Student: The target is DNA polymerase subunit beta from the TACK group: MLKEWRAWVSRIARVVGELVPSPEVYVIGSVVRGDYVGGNDVDILIVSKHVPEDLRGRGVVKALIEERANLPYYHPFEIHVLRPEEVEYYIRRAGSAVIRVK

The starting nanobody is: DVQLVESGGGLVQPGGSLRLSCAASGRTFSTLLMGWFRQAPGKEREFIGAIDPDGDLEYYALSEYGRFTISRDNSKNTLYLQMNSLRPEDTAVYYCAASRGSRYGPPSEYDYWGQGTLVTVSS

Structure prediction before any mutation:
């Protein structure tokens, strides 16, 4: 699953486009460096000014994305539902490169 | 079997913008991961960004995020780098590069290189 992360990210981005208005999708973490060793090192940032401001609402959006993308219960992707003003914090902490998914 | 030629470099004031182009020869441009690097005097070649063959994924060095945008036009065999909010520290020779392995990374991942185009950011 982690070696195929590009295919899964593309599927997730398509699902996001159906569920979230005006989205931007970024990938950060060890997969960006080509390091496929271990864990939850694929962080996916879903960014839109139309997502809920509260954590519960964002959790609902995350769950809908996971369901529609047919992600297995145990998967290596950490999905973050963010507003635009929150993105810089995550990207500054990426430590290497950032991937923008078109 | 691919030749790369950069253009668009020149002198620009701090805060200004430039758009670099990289013209590729050969019929395999659309199968290559393309990248931009730069090298300032006395420094090692630095990764700026890369883009997958079909343009689905854009890769950016963290230090350049938000100021530079990479793009490609496969119908014109051309790679682009849009640079905004330029600073004196951006003064360097900028290189276009291509990888057959479809992996971005350090310079050793790239099979083909252009000759470079000089960008000078100065008052």
């Amino acid at each position: 699953m982690l070696k195929e992360w590009r295919a899964w990210v593309s599927r997730i981005a398509r699902v996001v486009g159906e569920l979230v208005p005006s989205p931007e999708v970024y990938v950060i973490g060890s997969v960006v460096r080509g390091d496929y060793v271990g864990g939850n090192d694929v962080d996916i940032l879903i960014v839109s000014k139309h997502v809920p401001e509260d954590l519960r609402g964002r959790g609902v959006v995350k769950a809908l994305i996971e369901e529609r993308a047919n992600l297995p219960y145990y998967h290596p992707f950490e999905i973050h539902v963010l507003r635009p003003e929150e993105v810089e914090y995550y990207i500054r902490r990426a430590g290497s490169a950032v991937i923008r998914v078109k | 079997d691919v030749q790369l030629v950069e253009s668009g470099g020149g002198l620009v004031q701090p805060g200004g913008s430039l758009r670099l182009s990289c013209a590729a020869s050969g019929r395999t441009f659309s199968t290559l991961l393309m990248g931009w690097f730069r090298q300032a005097p006395g420094k090692e070649r630095e990764f700026i960004g890369a883009i997958d063959p079909d343009g689905d994924l854009e890769y950016y060095a963290l230090s350049e995020y938000g100021r530079f945008t990479i793009s490609r036009d496969n119908s014109k065999n051309t790679l682009y780098l849009q640079m905004n909010s330029l600073r004196p520290e951006d003064t360097a020779v900028y290189y276009c590069a291509a990888s057959r392995g479809s992996r971005y990374g350090p310079p050793s991942e790239y099979d083909y290189w252009g000759q470079g185009t000089l960008v000078t950011v100065s008052s």

Tutor: All structures and binding effects here are computed by a model, not measured.

Student: The first step is L57E/Y59N, numbering sequentially along each chain. Both binder residues sit in CDR2 and touch target I99, and L57 also touches V101. How would this change the interaction?

Tutor: It is predicted to weaken it greatly, leaving no reliable pose. Polar side chains probably suit this hydrophobic target strand poorly, though the two effects can't be separated. The starting design remains our template.

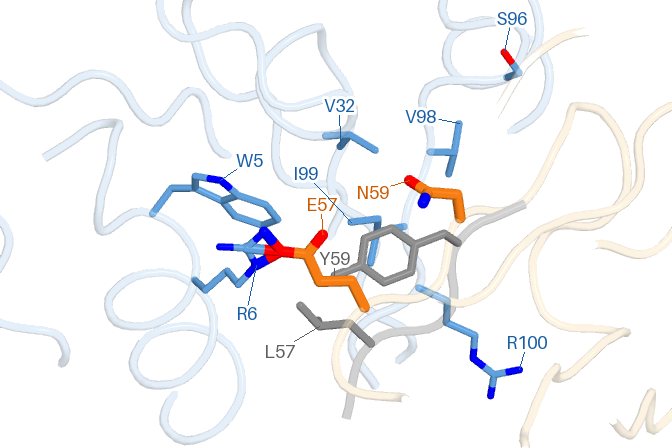
L57E/Y59N near target V98, I99 and R100, with old side chains gray, new ones orange and target residues blue. Only one of the repeated predictions is pictured each time, with dashes for its possible hydrogen bonds; some don't hold up in repeat predictions, and the text doesn't count them.

Student: Binder S102, in CDR3, only grazes target R6. With S102T, would binding get stronger?

Tutor: Yes, predicted binding gets stronger, and S102T enters the template. T102 makes a backbone hydrogen bond to target R6, and binder Y59 gains a hydrogen bond to the same arginine. Branched threonine may steady the loop beside that helix.

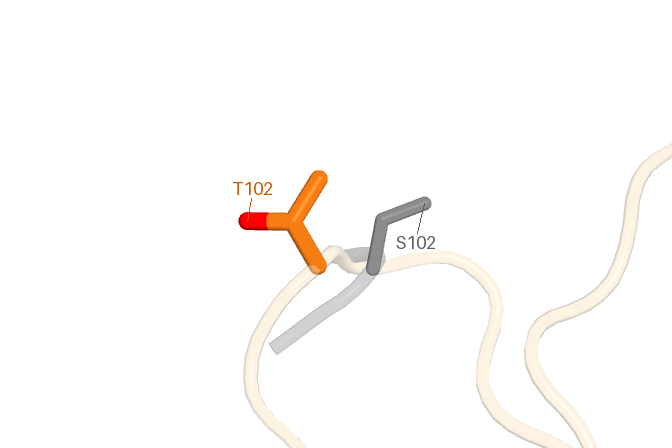
S102T, with no target residue close enough to be drawn.

Student: Binder L57 now rests against target W5, R6, I99 and V101. Y104, in CDR3, lies on target V32 and hydrogen-bonds to its backbone. Is L57Y/Y104D deleterious?

Tutor: Yes, severely so in the prediction, and no convincing complex forms. Tyrosine may crowd the space around 57, or aspartate may fit poorly against a valine, or both.

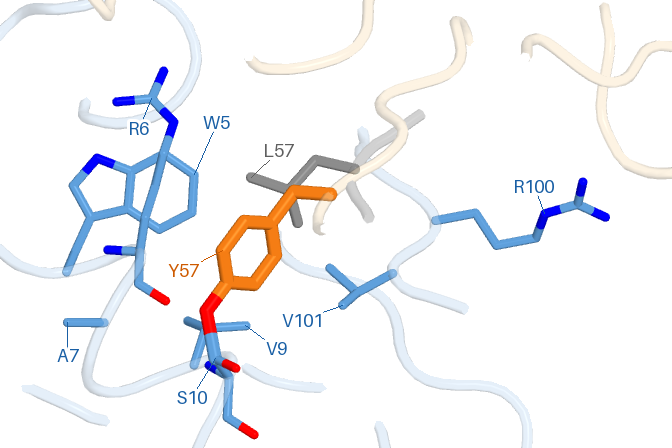
L57Y beside target W5, R6, V9 and V101.

Student: E58, in CDR2, pairs its backbone with target R100, and both contacts and forms salt bridges with R100 and K102. Your verdict on E58Y: tighter, looser or the same?

Tutor: Much looser, as modelled, with no dependable placement. A neutral ring cannot replace salt bridges, so lost charge pairing is a likely cause.

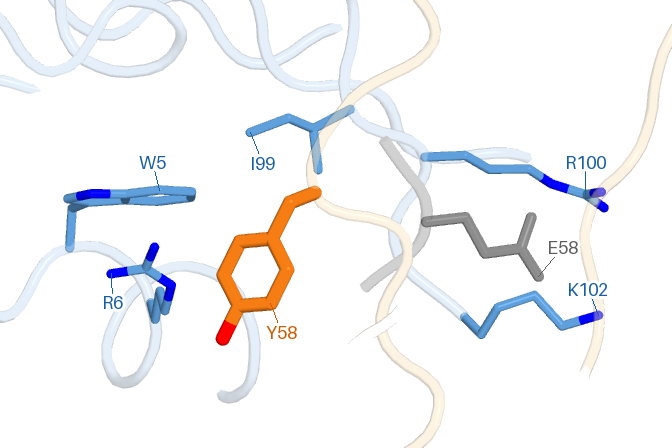
E58Y laid onto the earlier design's pose, near target R100 and K102.

Student: D56, also in CDR2, shares a backbone hydrogen bond with target K102. Would D56L bind better or worse than the template?

Tutor: Better, by prediction, so it is carried forward. L56 makes the same backbone bond, and the contacts don't explain the gain. An acid is apparently unnecessary here, despite the nearby lysine.

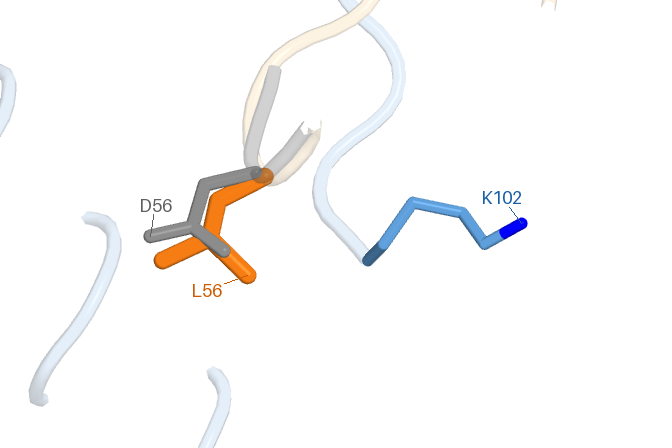
D56L beside target K102.

Student: Binder Y59 hydrogen-bonds to target R6 and leans on I99. How would Y59R change the interaction?

Tutor: It is expected to weaken it sharply, and the binder finds no settled position. Arginine removes the ring against target I99 and probably brings a repelling positive charge close to R6.

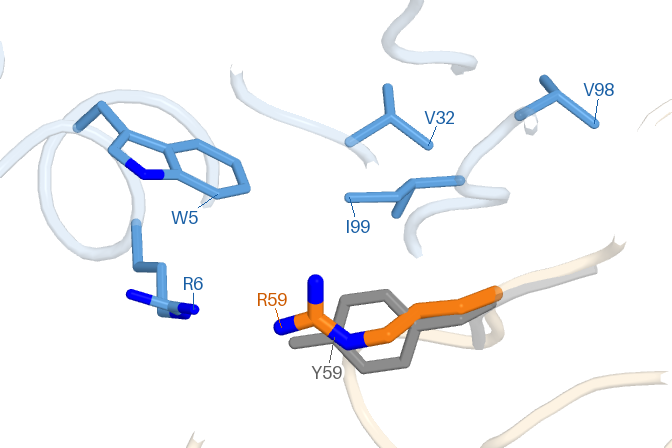
Y59R near target W5, R6 and I99.

Student: Binder Y104 has its packing and hydrogen bond with target V32. Would Y104M make binding stronger?

Tutor: No, predicted binding weakens instead. M104 still lies against target V32 but loses the hydrogen bond. A flexible hydrophobic chain seems to replace only part of what tyrosine offers.

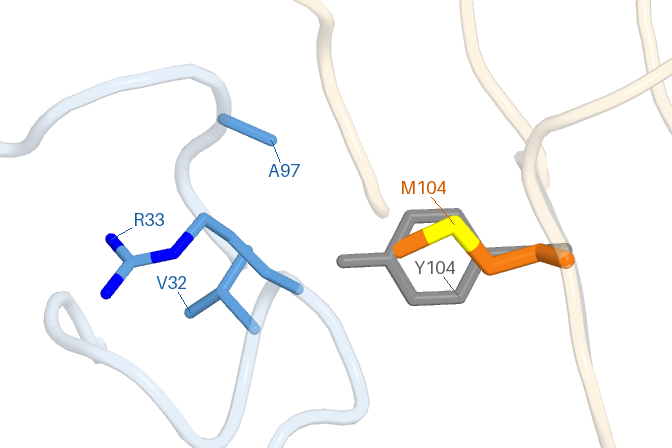
Y104M near target V32, R33 and A97.

Student: Binder E58 currently touches target R100 and K102, with a backbone bond to the first and a salt bridge to the second. Is E58T deleterious?

Tutor: Yes, strongly deleterious in the model. T58 keeps the backbone bond but loses the packing and the salt bridge. This suggests that glutamate's reach and charge matter beyond the pairing of the main chains.

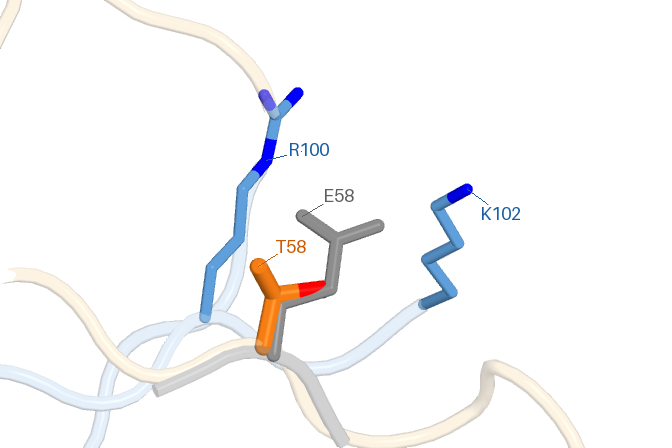
E58T beside target R100 and K102.

Student: Y104N puts a small amide in place of the binder's ring on target V32. Tighter, looser or the same?

Tutor: Looser, the prediction says. N104 hardly reaches target V32, and the hydrogen bond is gone. Asparagine can donate such a bond, but is probably too short to do so here.

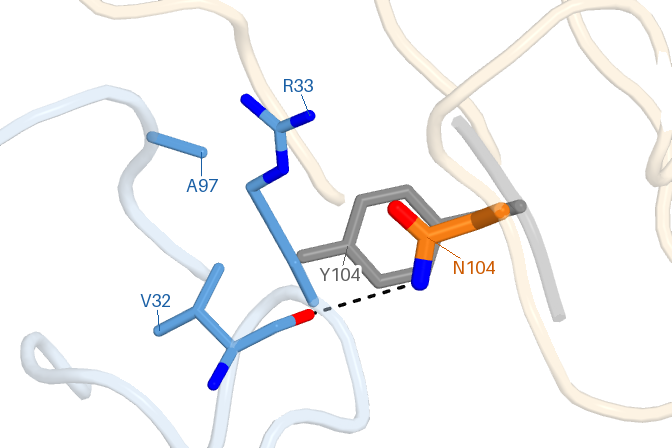
Y104N near target V32, R33 and A97.

Student: In CDR2, D52 just brushes target R6, while L57 sits among W5, R6, I99 and V101. Would D52I/L57R bind better or worse than the template?

Tutor: Far worse, as computed, with no credible pose. Arginine would put a charge into a largely hydrophobic patch beside target R6, while D52I removes an acid near that same residue. Either could contribute.

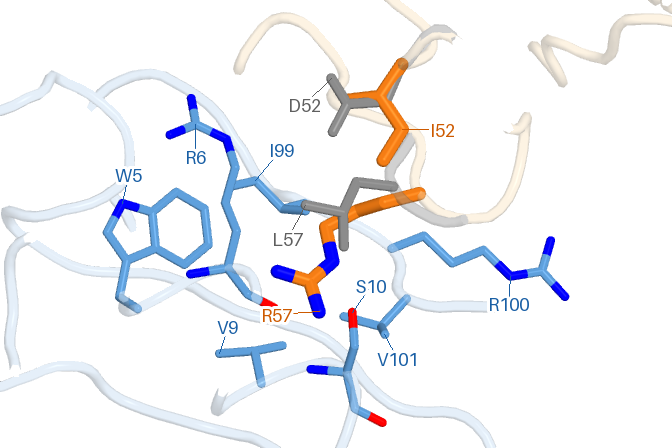
D52I/L57R laid onto the earlier design's pose, near target W5, R6, I99 and V101.

Student: How would L57Q alone change the interaction, given that leucine's four target partners?

Tutor: It would weaken predicted binding greatly, again leaving the pose uncertain. This step isolates binder position 57. Glutamine is close to leucine in size, so polarity is the likely problem: its amide is costly to bury without hydrogen-bonding partners.

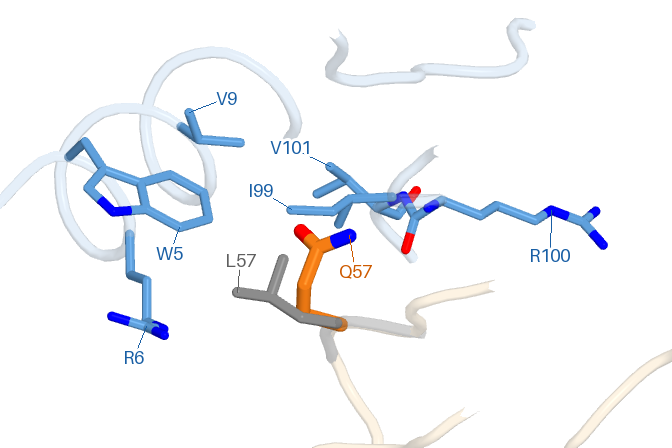
L57Q laid onto the earlier design's pose, near target W5, R6, I99 and V101.

Student: Binder L56 bonds to the backbone of target K102, and binder Y104 holds target V32. With L56D/Y104R, would binding get stronger?

Tutor: No, it is predicted to become much weaker, without a trustworthy pose. L56D undoes an earlier gain, and an arginine at 104 may be repelled by target R33. Their shares of the loss are unknown.

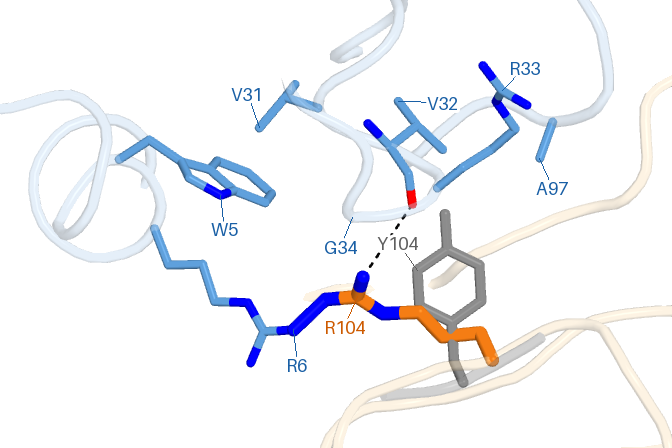
Y104R near target V32, R33 and G34.

Student: Back to the binder's leucine against target W5, R6, I99 and V101. Is L57M deleterious?

Tutor: No, it is about neutral in the prediction, and the template keeps leucine. M57 retains target W5, R6 and I99, and trades V101 for V9. Set beside L57Q, this suggests that the patch accepts a different shape if the side chain stays hydrophobic and similar in size.

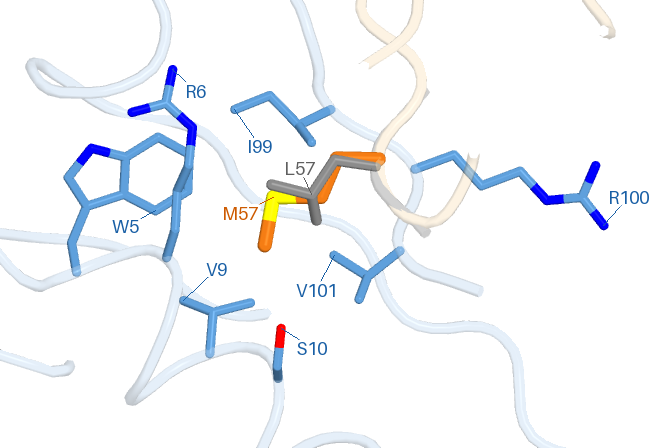
L57M among target W5, R6, V9, I99 and V101.

Student: Y104I replaces the binder tyrosine that covers and bonds to target V32. Tighter, looser or the same?

Tutor: Looser, as modelled. I104 makes only glancing contact with target V32 and no hydrogen bond. As with methionine, hydrophobicity alone appears insufficient, perhaps because the site prefers a broad, flat ring.

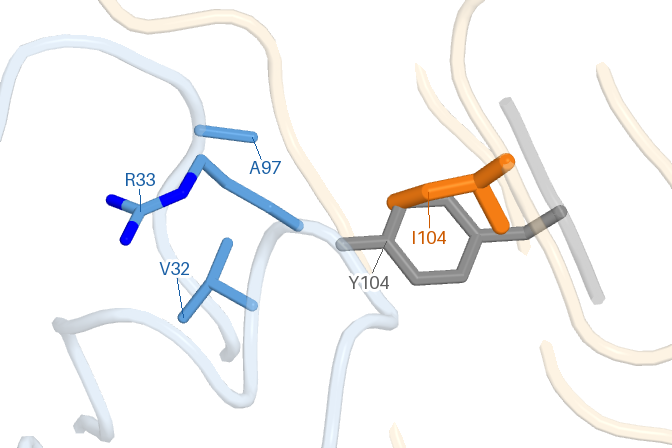
Y104I near target V32, R33 and A97.

Student: Y104W/P106L changes that same tyrosine on target V32, along with a CDR3 proline that has no lasting target contact. Better or worse than the template?

Tutor: Predicted binding is better, and both substitutions join the template. W104 lacks tyrosine's hydrogen bond but spreads across target V32, R33 and A97, so wider aromatic packing may outweigh that bond. L106 has no persistent contact either, yet losing proline could alter the loop, so neither substitution gets sole credit.

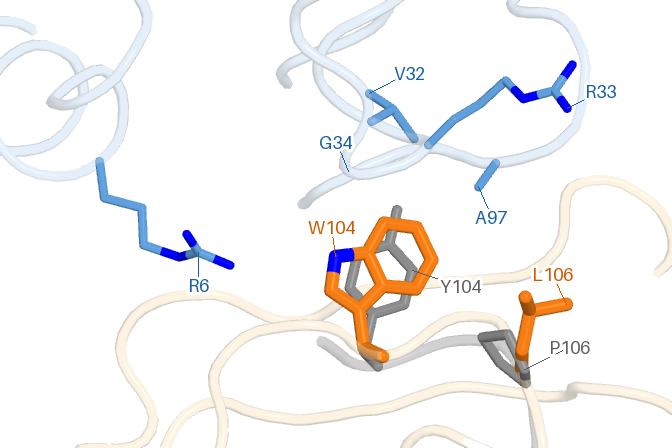
Y104W/P106L with target V32, R33 and A97.

Student: In this template, binder E58 still contacts target R100 and forms its salt bridge with K102. How would E58T change the interaction now?

Tutor: It is again predicted to weaken it greatly. Of that residue's contacts, only the backbone bond to target R100 survives. The altered CDR3 apparently cannot make up for losing this glutamate.

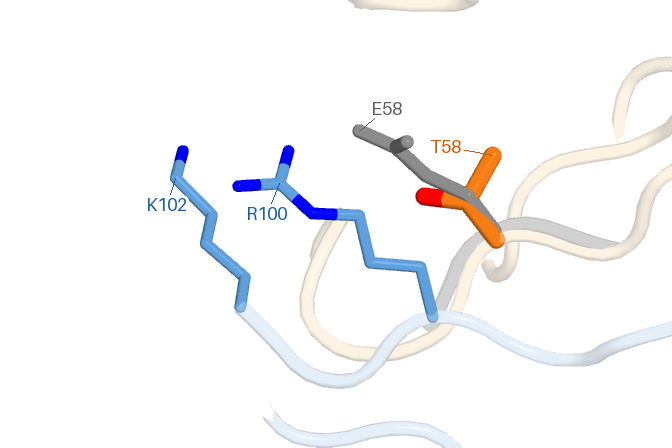
E58T next to target R100 and K102.

Student: Binder Y59 still bonds to target R6 and rests on I99. With Y59W, would binding get stronger?

Tutor: No, computed binding falls steeply. W59 keeps contact with target I99 but loses the bond to R6, although binder W104 gains one to the backbone of target V32. Position 59 seems to need tyrosine's particular combination of ring size and hydroxyl.

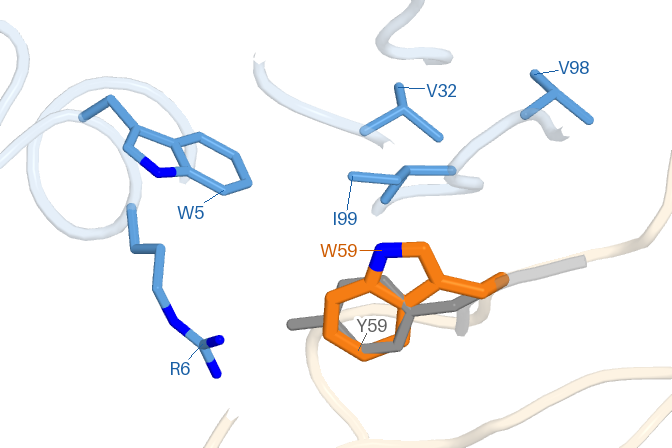
Y59W near target R6, V32 and I99.

Student: Which design comes out best overall?

Tutor: The one carrying D56L/S102T/Y104W/P106L. It is predicted to bind far better than the start, with moderate confidence in the modelled interface. Its sequence is: DVQLVESGGGLVQPGGSLRLSCAASGRTFSTLLMGWFRQAPGKEREFIGAIDPDGLLEYYALSEYGRFTISRDNSKNTLYLQMNSLRPEDTAVYYCAASRGTRWGLPSEYDYWGQGTLVTVSS

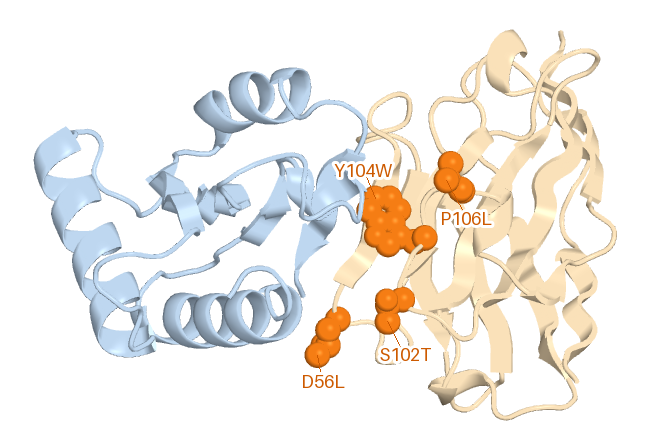
The whole final complex, with the target pale blue, the binder pale orange and the side chains that differ from the start as orange spheres.

Student: What does this target want from a binder?

Tutor: The predictions favor a binder that runs CDR2 and the following framework along the target's last strand and its flanking loops. Binder L56, E58, Y60 and L62 make backbone hydrogen bonds with target K102, R100, V98 and S96, respectively. Binder L62 and Y65 also cover target I91, though no step tests them.

Three binder side chains appear to carry this stretch. Position 57 favors a medium-sized hydrophobic residue, leucine or methionine, between target W5 and I99. Position 58 favors glutamate, reaching target R100 and K102. Position 59 favors tyrosine, which links target I99 and R6. That arginine also takes a salt bridge from binder D52 and a backbone hydrogen bond from binder T102.

Elsewhere in the binder, the predictions prefer leucine to aspartate at 56 and threonine to serine at 102. At 104 they favor a large aromatic residue against target V32, at best tryptophan accompanied by L106. They disfavor polar or charged residues at 57, losing the acid at 58, replacing the tyrosine at 59, and giving up the ring at 104.